The target is an NADPH-dependent FMN reductase from Methanobrevibacter. Its binding site combines a helical face with loops rich in tyrosine and tryptophan, interspersed with charged residues.

Target sequence: MSGLIVYYSYKNHTRMIAEKISEITGFDLCEIKTVDDYTDDYDALVDETVDNLKSQTKPELQPLDKDISGYDTIVVGSPVWWYTIAPPIRTFLSSNDFTGKTVIPFVTHAGWPRSAIKEASRVAEANGANVENPMEIQFTTDYDADELVTSGDDIKSWINSL

The starting design is an 83-residue helical minibinder: GKEKRRRIFMKDLRRMLKIAKEAREKEEKTGKKMTADEFVDYVALYMPLTEESGDAMLVLKGAVERNMTVEEIIERLKELIAQ

Folding the sequences together gives this model.
């Protein structure tokens, strides 16, 4: 019955879902923070990475404020950054031993999640996890509206199955 | 809101058009055509893709679903920018 929700949220969407999971399940929350933050100015973010073939696929993380060793179930939440999971989640999944743990990945996306949930699952399994109940949660492309396309009932049903 | 969203979309379209023209040059040099999926992977090398780029991502999704060539993608991007 011990669960932890580890998530990275660039803006609001993944955090909204993580908080809903915690509210319903009572699982603890653990937000991932990077040592060097991504800019919140979209134009600057795009400009930084267009010039940089050394874009970090595994950025350095600030220490987590929860120890995963104390939990049987780890819910892992990431936005989809066009191609796959956000790089901070790749760092988390590839840097930890999940032997003996259930990992439940979820991603938030704007309509084309691509391989994100498969990558999260693959990396977790490569690190010992039993992956269960992966979930893709869609928001509208009007990002600031914070509006779900995935039904609230489907989300609640998924959370109750955890 | 809507003005910010449209501004981001137009910037994404213009960046994707630049990348598509570079992809066409690569096709000419190598003699190999990219699939739409390969083009999306090519875009990934040059554009960060966050939640705010959803409208542009849906244009790419449509290109993959319709199996578009790079030249067709260029023409589609030009059409969208002209609107």
């Amino acid at each position: 019955m011990s669960g932890l929700i580890v998530y990275y949220s660039y803006k609001n969407h993944t955090r909204m879902i993580a908080e809903k999971i915690s509210e319903i399940t009572g699982f603890d929350l653990c937000e991932i923070k990077t040592v060097d933050d991504y800019t919140d100015d979209y134009d600057a973010l795009v400009d930084e990475t267009v010039d940089n073939l050394k874009s970090q696929t595994k950025p350095e993380l600030q220490p987590l404020d929860k120890d995963i060793s104390g939990y049987d179930t780890i819910v892992v939440g990431s936005p989809v950054w066009w191609y796959t999971i956000a790089p901070p989640i790749r760092t988390f999944l590839s840097s930890n031993d999940f032997t003996g743990k259930t990992v439940i990945p979820f991603v938030t996306h704007a309509g084309w999640p691509r391989s994100a949930i498969k990558e999260a699952s693959r990396v977790a399994e490569a690190n010992g996890a039993n992956v269960e109940n992966p979930m893709e949660i869609q928001f509208t492309t009007d990002y600031d509206a914070d509006e779900l396309v995935t039904s609230g009932d489907d989300i609640k049903s998924w959370i109750n199955s955890l | 809101g809507k003005e910010k969203r449209r501004r981001i979309f137009m910037k994404d379209l213009r960046r994707m058009l630049k990348i598509a023209k570079e992809a066409r040059e690569k096709e000419e040099k190598t003699g190999k055509k990219m699939t739409a999926d390969e083009f999306v992977d090519y875009v990934a090398l040059y554009m960060p893709l966050t939640e705010e780029s959803g409208d542009a991502m849906l244009v790419l999704k449509g290109a993959v679903e319709r199996n578009m060539t790079v030249e067709e993608i260029i023409e589609r991007l030009k059409e969208l920018i002209a609107q």

All structures and binding outcomes here are computed, and none is measured. Every mutation is made in the binder, on the best design so far, called the template.

## Mutant 1

What happens with leucine in place of Thr50 and valine in place of Lys61?

Result: The mutant is predicted to bind far more weakly. In the template, loop residue Thr50 rests against target Trp81, while Lys61 in helix 3 lies along target Trp112 and hydrogen-bonds to the Gly111 backbone beside it. Valine cannot make that side-chain bond, but the mutant has no reliable modelled position, and either change could be responsible.

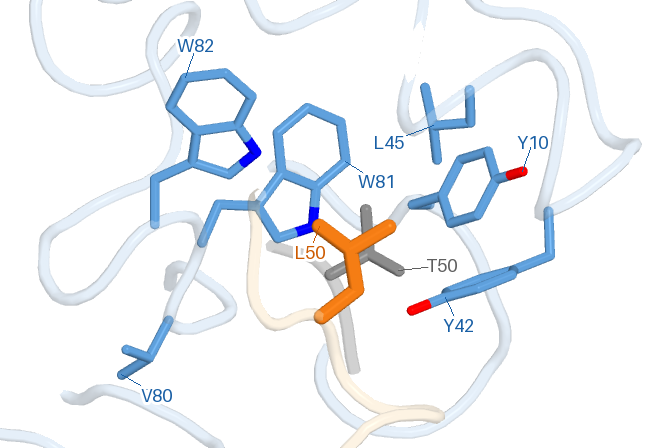
Leucine in place of Thr50, with the old side chain gray, the new one orange and target residues, including Trp81 and Trp82, blue. Only one of the repeated predictions is pictured each time, with dashes for its possible hydrogen bonds; the text follows the consensus of the predictions, so the two can differ.

## Mutant 2

What does tyrosine in place of Ala44 do?

Result: Predicted binding is essentially unchanged, so the template stays. This helix 2 position still touches target Tyr83 and now reaches neighbouring Trp82. Binder Pro48 loses contact with target Leu45, perhaps offsetting the added packing.

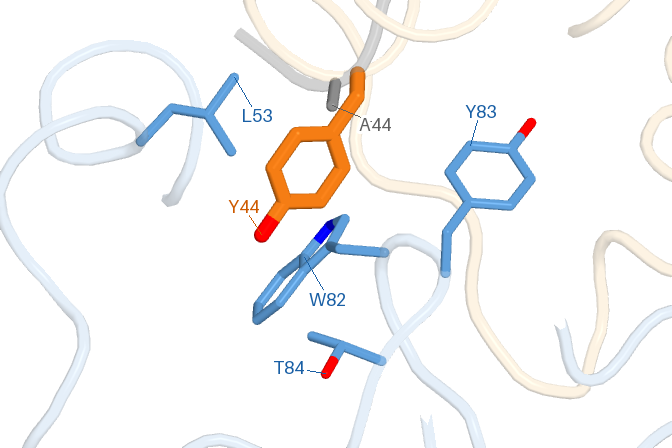
Tyrosine in place of Ala44, near target Trp82 and Tyr83.

## Mutant 3

How does the binder fare with leucine in place of Arg15, valine in place of Leu49 and isoleucine in place of Glu51?

Result: It underperforms in silico. Position 15 in helix 1 loses its salt bridge to target Asp47. In the loop, Val49 keeps a backbone hydrogen bond to target Trp82, but Ile51 gives up packing against target Tyr10, Pro79 and Tyr143. The binder shifts, suggesting that the charged side chains help position it.

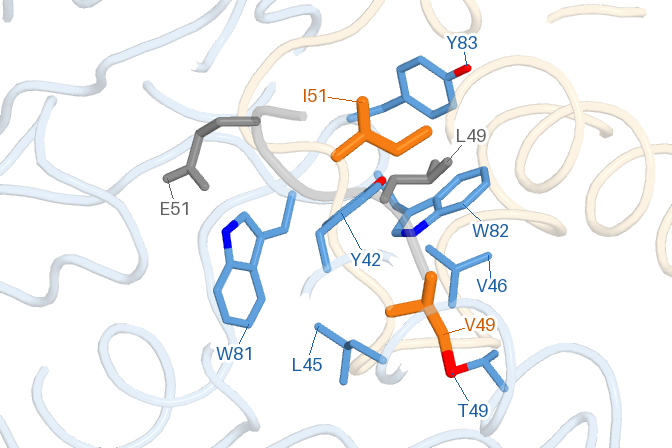
Isoleucine in place of Glu51 and valine in place of Leu49, near target Tyr42, Trp81 and Trp82.

## Mutant 4

What follows from glycine in place of Glu52, valine in place of Met57 and arginine in place of Lys61?

Result: Binding is predicted to weaken. Without a side chain, loop position 52 no longer packs against target Tyr42 and Tyr143. Val57 gains contact with target Tyr83, while Arg61 stays on target Trp112 but loses the bond to Gly111. The losses may outweigh the gain.

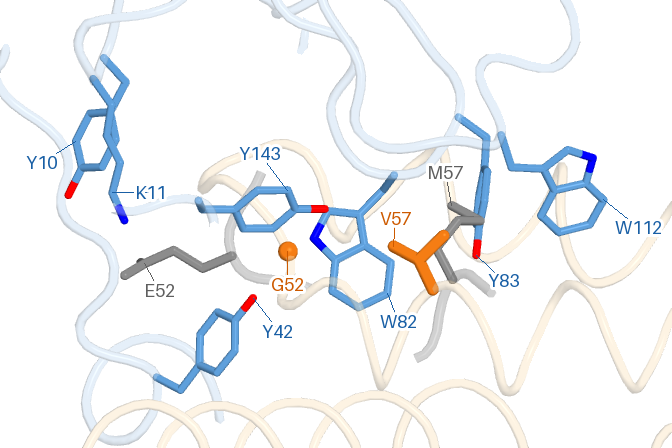
Glycine in place of Glu52 and valine in place of Met57, near target Tyr42, Tyr83, Trp112 and Tyr143.

## Mutant 5

What about glutamate in place of Lys61 alone?

Result: This mutant underperforms severely in silico and cannot be placed with confidence. Lysine probably suits the site because its long chain covers target Trp112 while its amine donates a hydrogen bond to the target backbone. Glutamate is shorter, negative and unable to donate that bond.

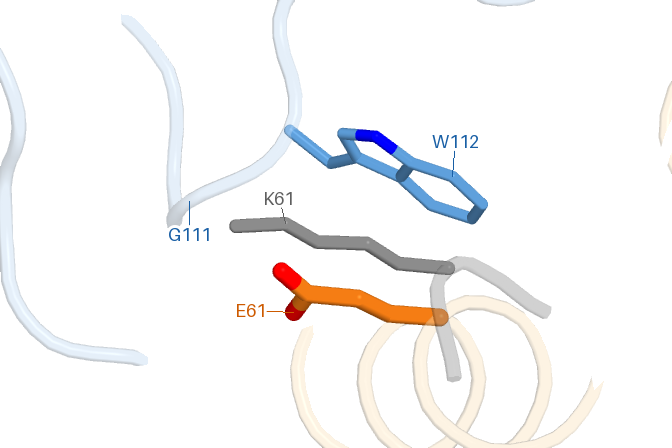
Glutamate in place of Lys61, near target Gly111 and Trp112.

## Mutant 6

What is the effect of tyrosine in place of Arg15, asparagine in place of Tyr46 and glutamate in place of Leu60?

Result: Much weaker binding is predicted, with no dependable bound structure. Binder Tyr46 only grazes the target in the template. Losing the Arg15 salt bridge, or putting a charge where Leu60 meets target Trp112, seems the likelier cause.

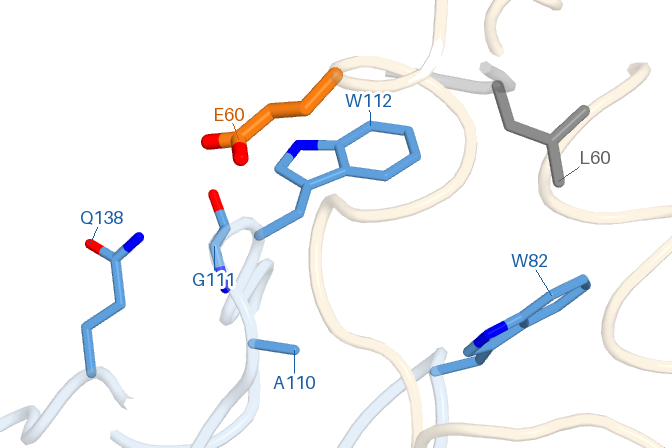
Glutamate in place of Leu60, laid onto the template's pose near target Trp112.

## Mutant 7

How do isoleucine in place of Glu51, glutamate in place of Ser53 and phenylalanine in place of Lys61 perform together?

Result: The mutant is predicted to bind far more weakly, and its placement is uncertain. In the template, Glu51 touches target Tyr10 and Ser53 touches target Tyr42. Both contacts may suffer, although Mutant 5 suggests that losing Lys61 could be enough.

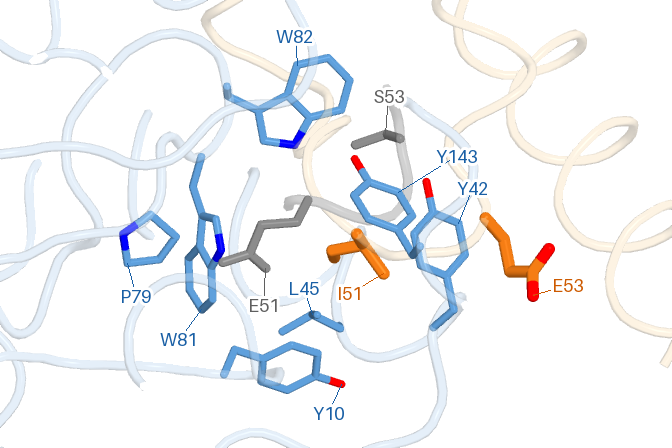
Isoleucine in place of Glu51 and glutamate in place of Ser53, near target Tyr10, Tyr42 and Tyr143.

## Mutant 8

What happens with asparagine in place of Asp12, glutamate in place of Arg14 and alanine in place of Gly54?

Result: The mutant is predicted to bind far more tightly and becomes the template. Asn12 keeps aspartate's hydrogen bond and packing with target Tyr42, position 14 still makes no steady contact, and Ala54 only brushes target Ala110. Elsewhere, binder Pro48 gains packing and a backbone hydrogen bond with target Tyr42. The mutated residues' own contacts do not explain the gain. Alanine may steady helix 3 better than glycine, but no mutation can be credited alone.

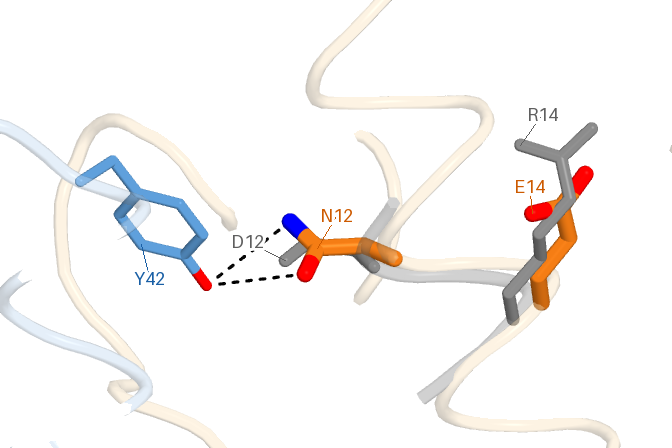
Asparagine in place of Asp12 and glutamate in place of Arg14, with target Tyr42.

## Mutant 9

What comes of alanine in place of Ser53 and glutamine in place of Met57?

Result: The pair outperforms the template in silico and is carried forward. Position 53 eases away from target Tyr42, and position 57 from target Tyr83 and Trp112. Meanwhile, binder Glu52 gains contact with target Tyr10, and binder Arg5 and Ala54 engage target Thr141. Lighter contact at the mutated positions may let these residues settle.

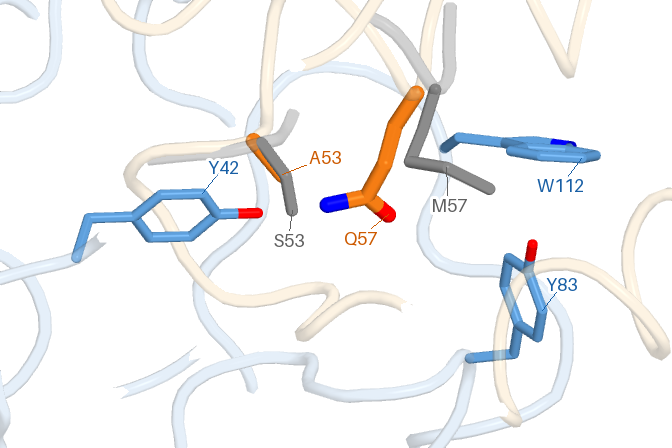
Glutamine in place of Met57 and alanine in place of Ser53, near target Tyr42, Tyr83 and Trp112.

## Mutant 10

What do valine in place of Ile8, histidine in place of Arg15 and proline in place of Asp55 do?

Result: In silico, the mutant underperforms by a wide margin. Val8 still touches target Tyr42, but His15 loses the template's salt bridge to target Asp43, and Pro55 loses the hydrogen bond to target Thr141. These polar anchors may matter more than the packing that replaces them.

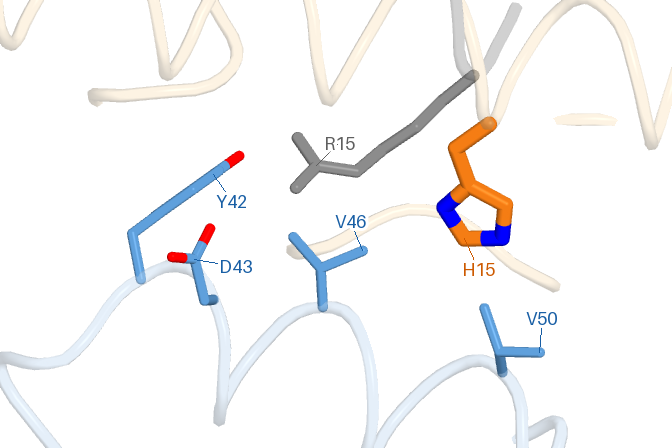
Histidine in place of Arg15, near target Asp43, Val46 and Val50.

## Mutant 11

How does the binder respond to tryptophan in place of Glu52, leucine in place of Ala54 and tyrosine in place of Leu60?

Result: It is predicted to bind much more weakly, with no trustworthy placement. In the template, Glu52 hydrogen-bonds to target Tyr10 and forms a salt bridge with target Lys11, a charge pairing tryptophan cannot offer. Larger residues at 54 and 60 may also crowd their target partners, Thr141 and Trp112.

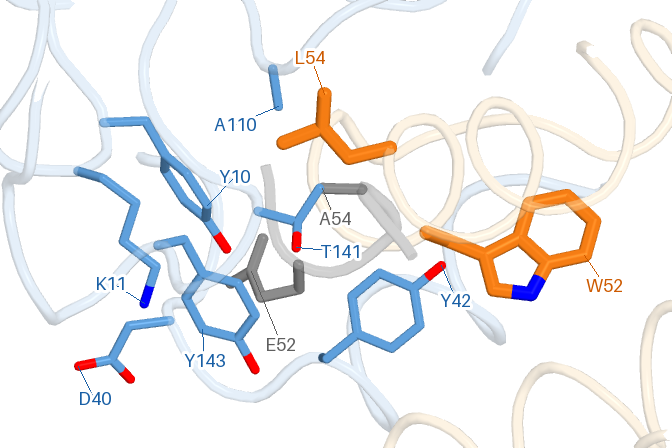
Tryptophan in place of Glu52 and leucine in place of Ala54, laid onto the template's pose near target Tyr10, Lys11 and Thr141.

## Mutant 12

What about isoleucine in place of Arg7, glutamine in place of Glu52 and proline in place of Ala54?

Result: Weaker binding is predicted. Pro54 keeps contact with target Thr141, but Ile7 loses a salt bridge to target Asp43, and Gln52 leaves target Lys11 and the surrounding tyrosines for target Asp40. Since glutamine resembles glutamate in shape, charge may be what holds position 52 there.

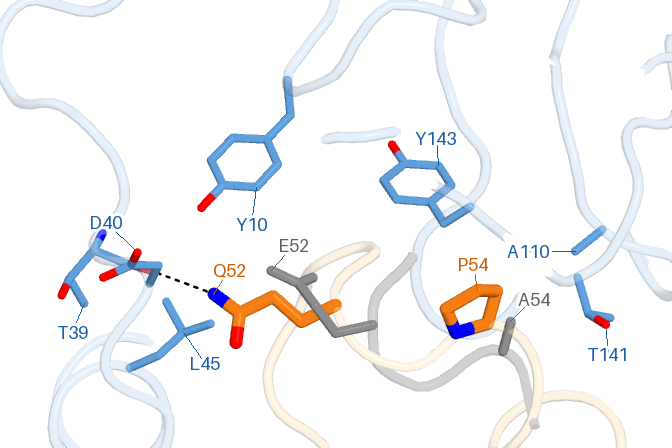
Glutamine in place of Glu52 and proline in place of Ala54, near target Asp40, Thr141 and Tyr143.

## Mutant 13

What does alanine in place of Val40 do?

Result: The mutant is predicted to bind more tightly and becomes the template. This helix 2 position keeps its backbone hydrogen bond to target Tyr83 but stops packing against that ring and target Trp112. No new contact explains the gain, though a smaller side chain may relieve crowding or favor the helix.

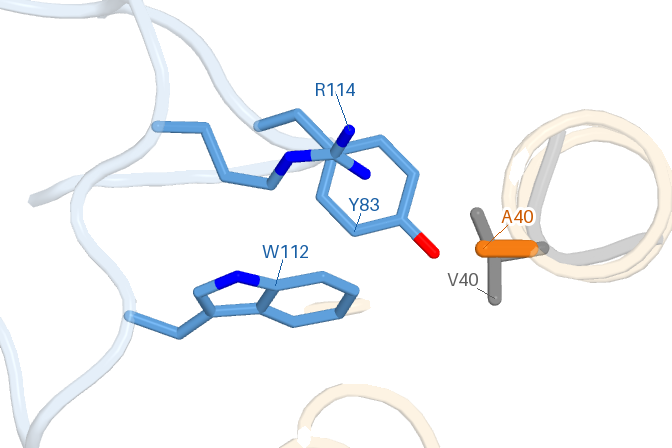
Alanine in place of Val40, near target Tyr83, Trp112 and Arg114.

## Mutant 14

How do glutamine in place of Arg15 and histidine in place of Ala53 fare?

Result: Together they underperform in silico. Gln15 loses the salt bridge to target Asp43 and most contact with target Val46. His53 gains a hydrogen bond to target Trp82, but binder Ala44 and Met47 lose their backbone bonds to it, suggesting that histidine competes with them.

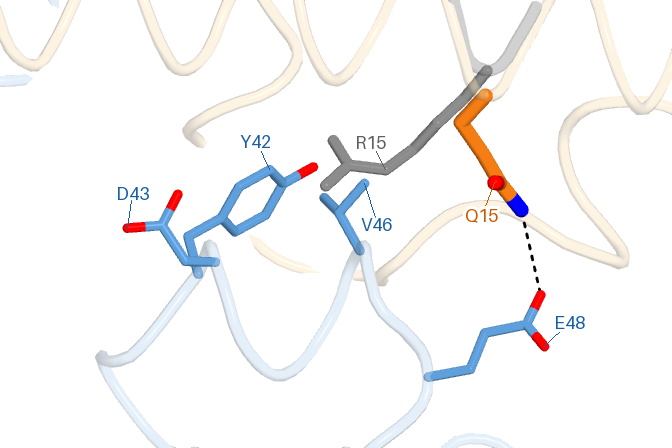
Glutamine in place of Arg15, near target Asp43 and Val46.

## Mutant 15

What follows from tyrosine in place of Arg5 and alanine in place of Leu58?

Result: Predicted binding weakens sharply. Tyr5 in helix 1 still reaches target Thr141 and Tyr143 but lacks arginine's salt bridge to target Asp142. Ala58 in helix 3 loses leucine's packing against target Gly111 and Thr141. Either loss could explain the drop.

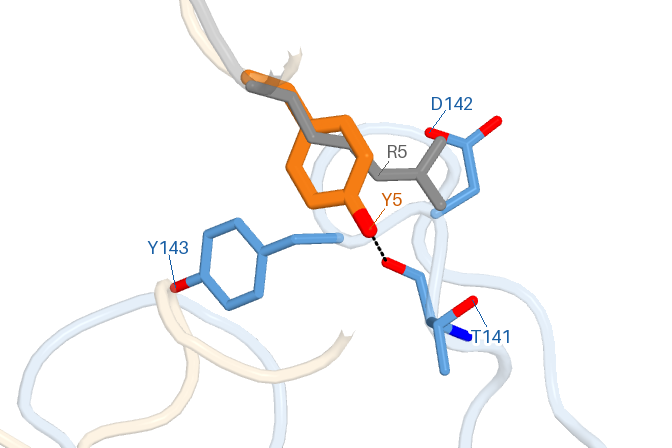
Tyrosine in place of Arg5, near target Thr141, Asp142 and Tyr143.

## What the target wants

The best design overall is Mutant 13, which is predicted to bind far more tightly than the start. It carries Asn12, Glu14, Ala40, Ala53, Ala54 and Gln57.

Final sequence: GKEKRRRIFMKNLERMLKIAKEAREKEEKTGKKMTADEFADYVALYMPLTEEAADAQLVLKGAVERNMTVEEIIERLKELIAQ

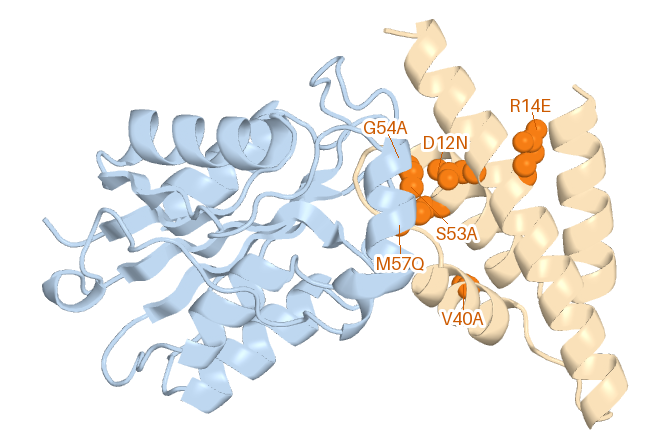
The final complex, with the target pale blue, the binder pale orange and side chains that differ from the start as orange spheres.

The predictions favor positive side chains at binder positions 5, 7 and 15, facing target Asp142 and Asp43, with Ile8 and Asn12 against target Tyr42. The binder's loop contributes backbone hydrogen bonds to target Tyr42 and Trp82 and sets the negative Glu52 beside target Tyr10 and Lys11. In helix 3, Asp55 bonds to target Thr141, while nonpolar Leu58, Leu60 and Val64 join Lys61 around target Gly111 and Trp112. Among these preferences, only Lys61 is tested alone; the rest are inferred from contacts and combined mutations.

The predictions also favor small residues at binder position 40 and, less certainly, at 53 and 54. They argue against replacing Lys61, removing the salt bridges, or adding bulk at positions 52 to 54.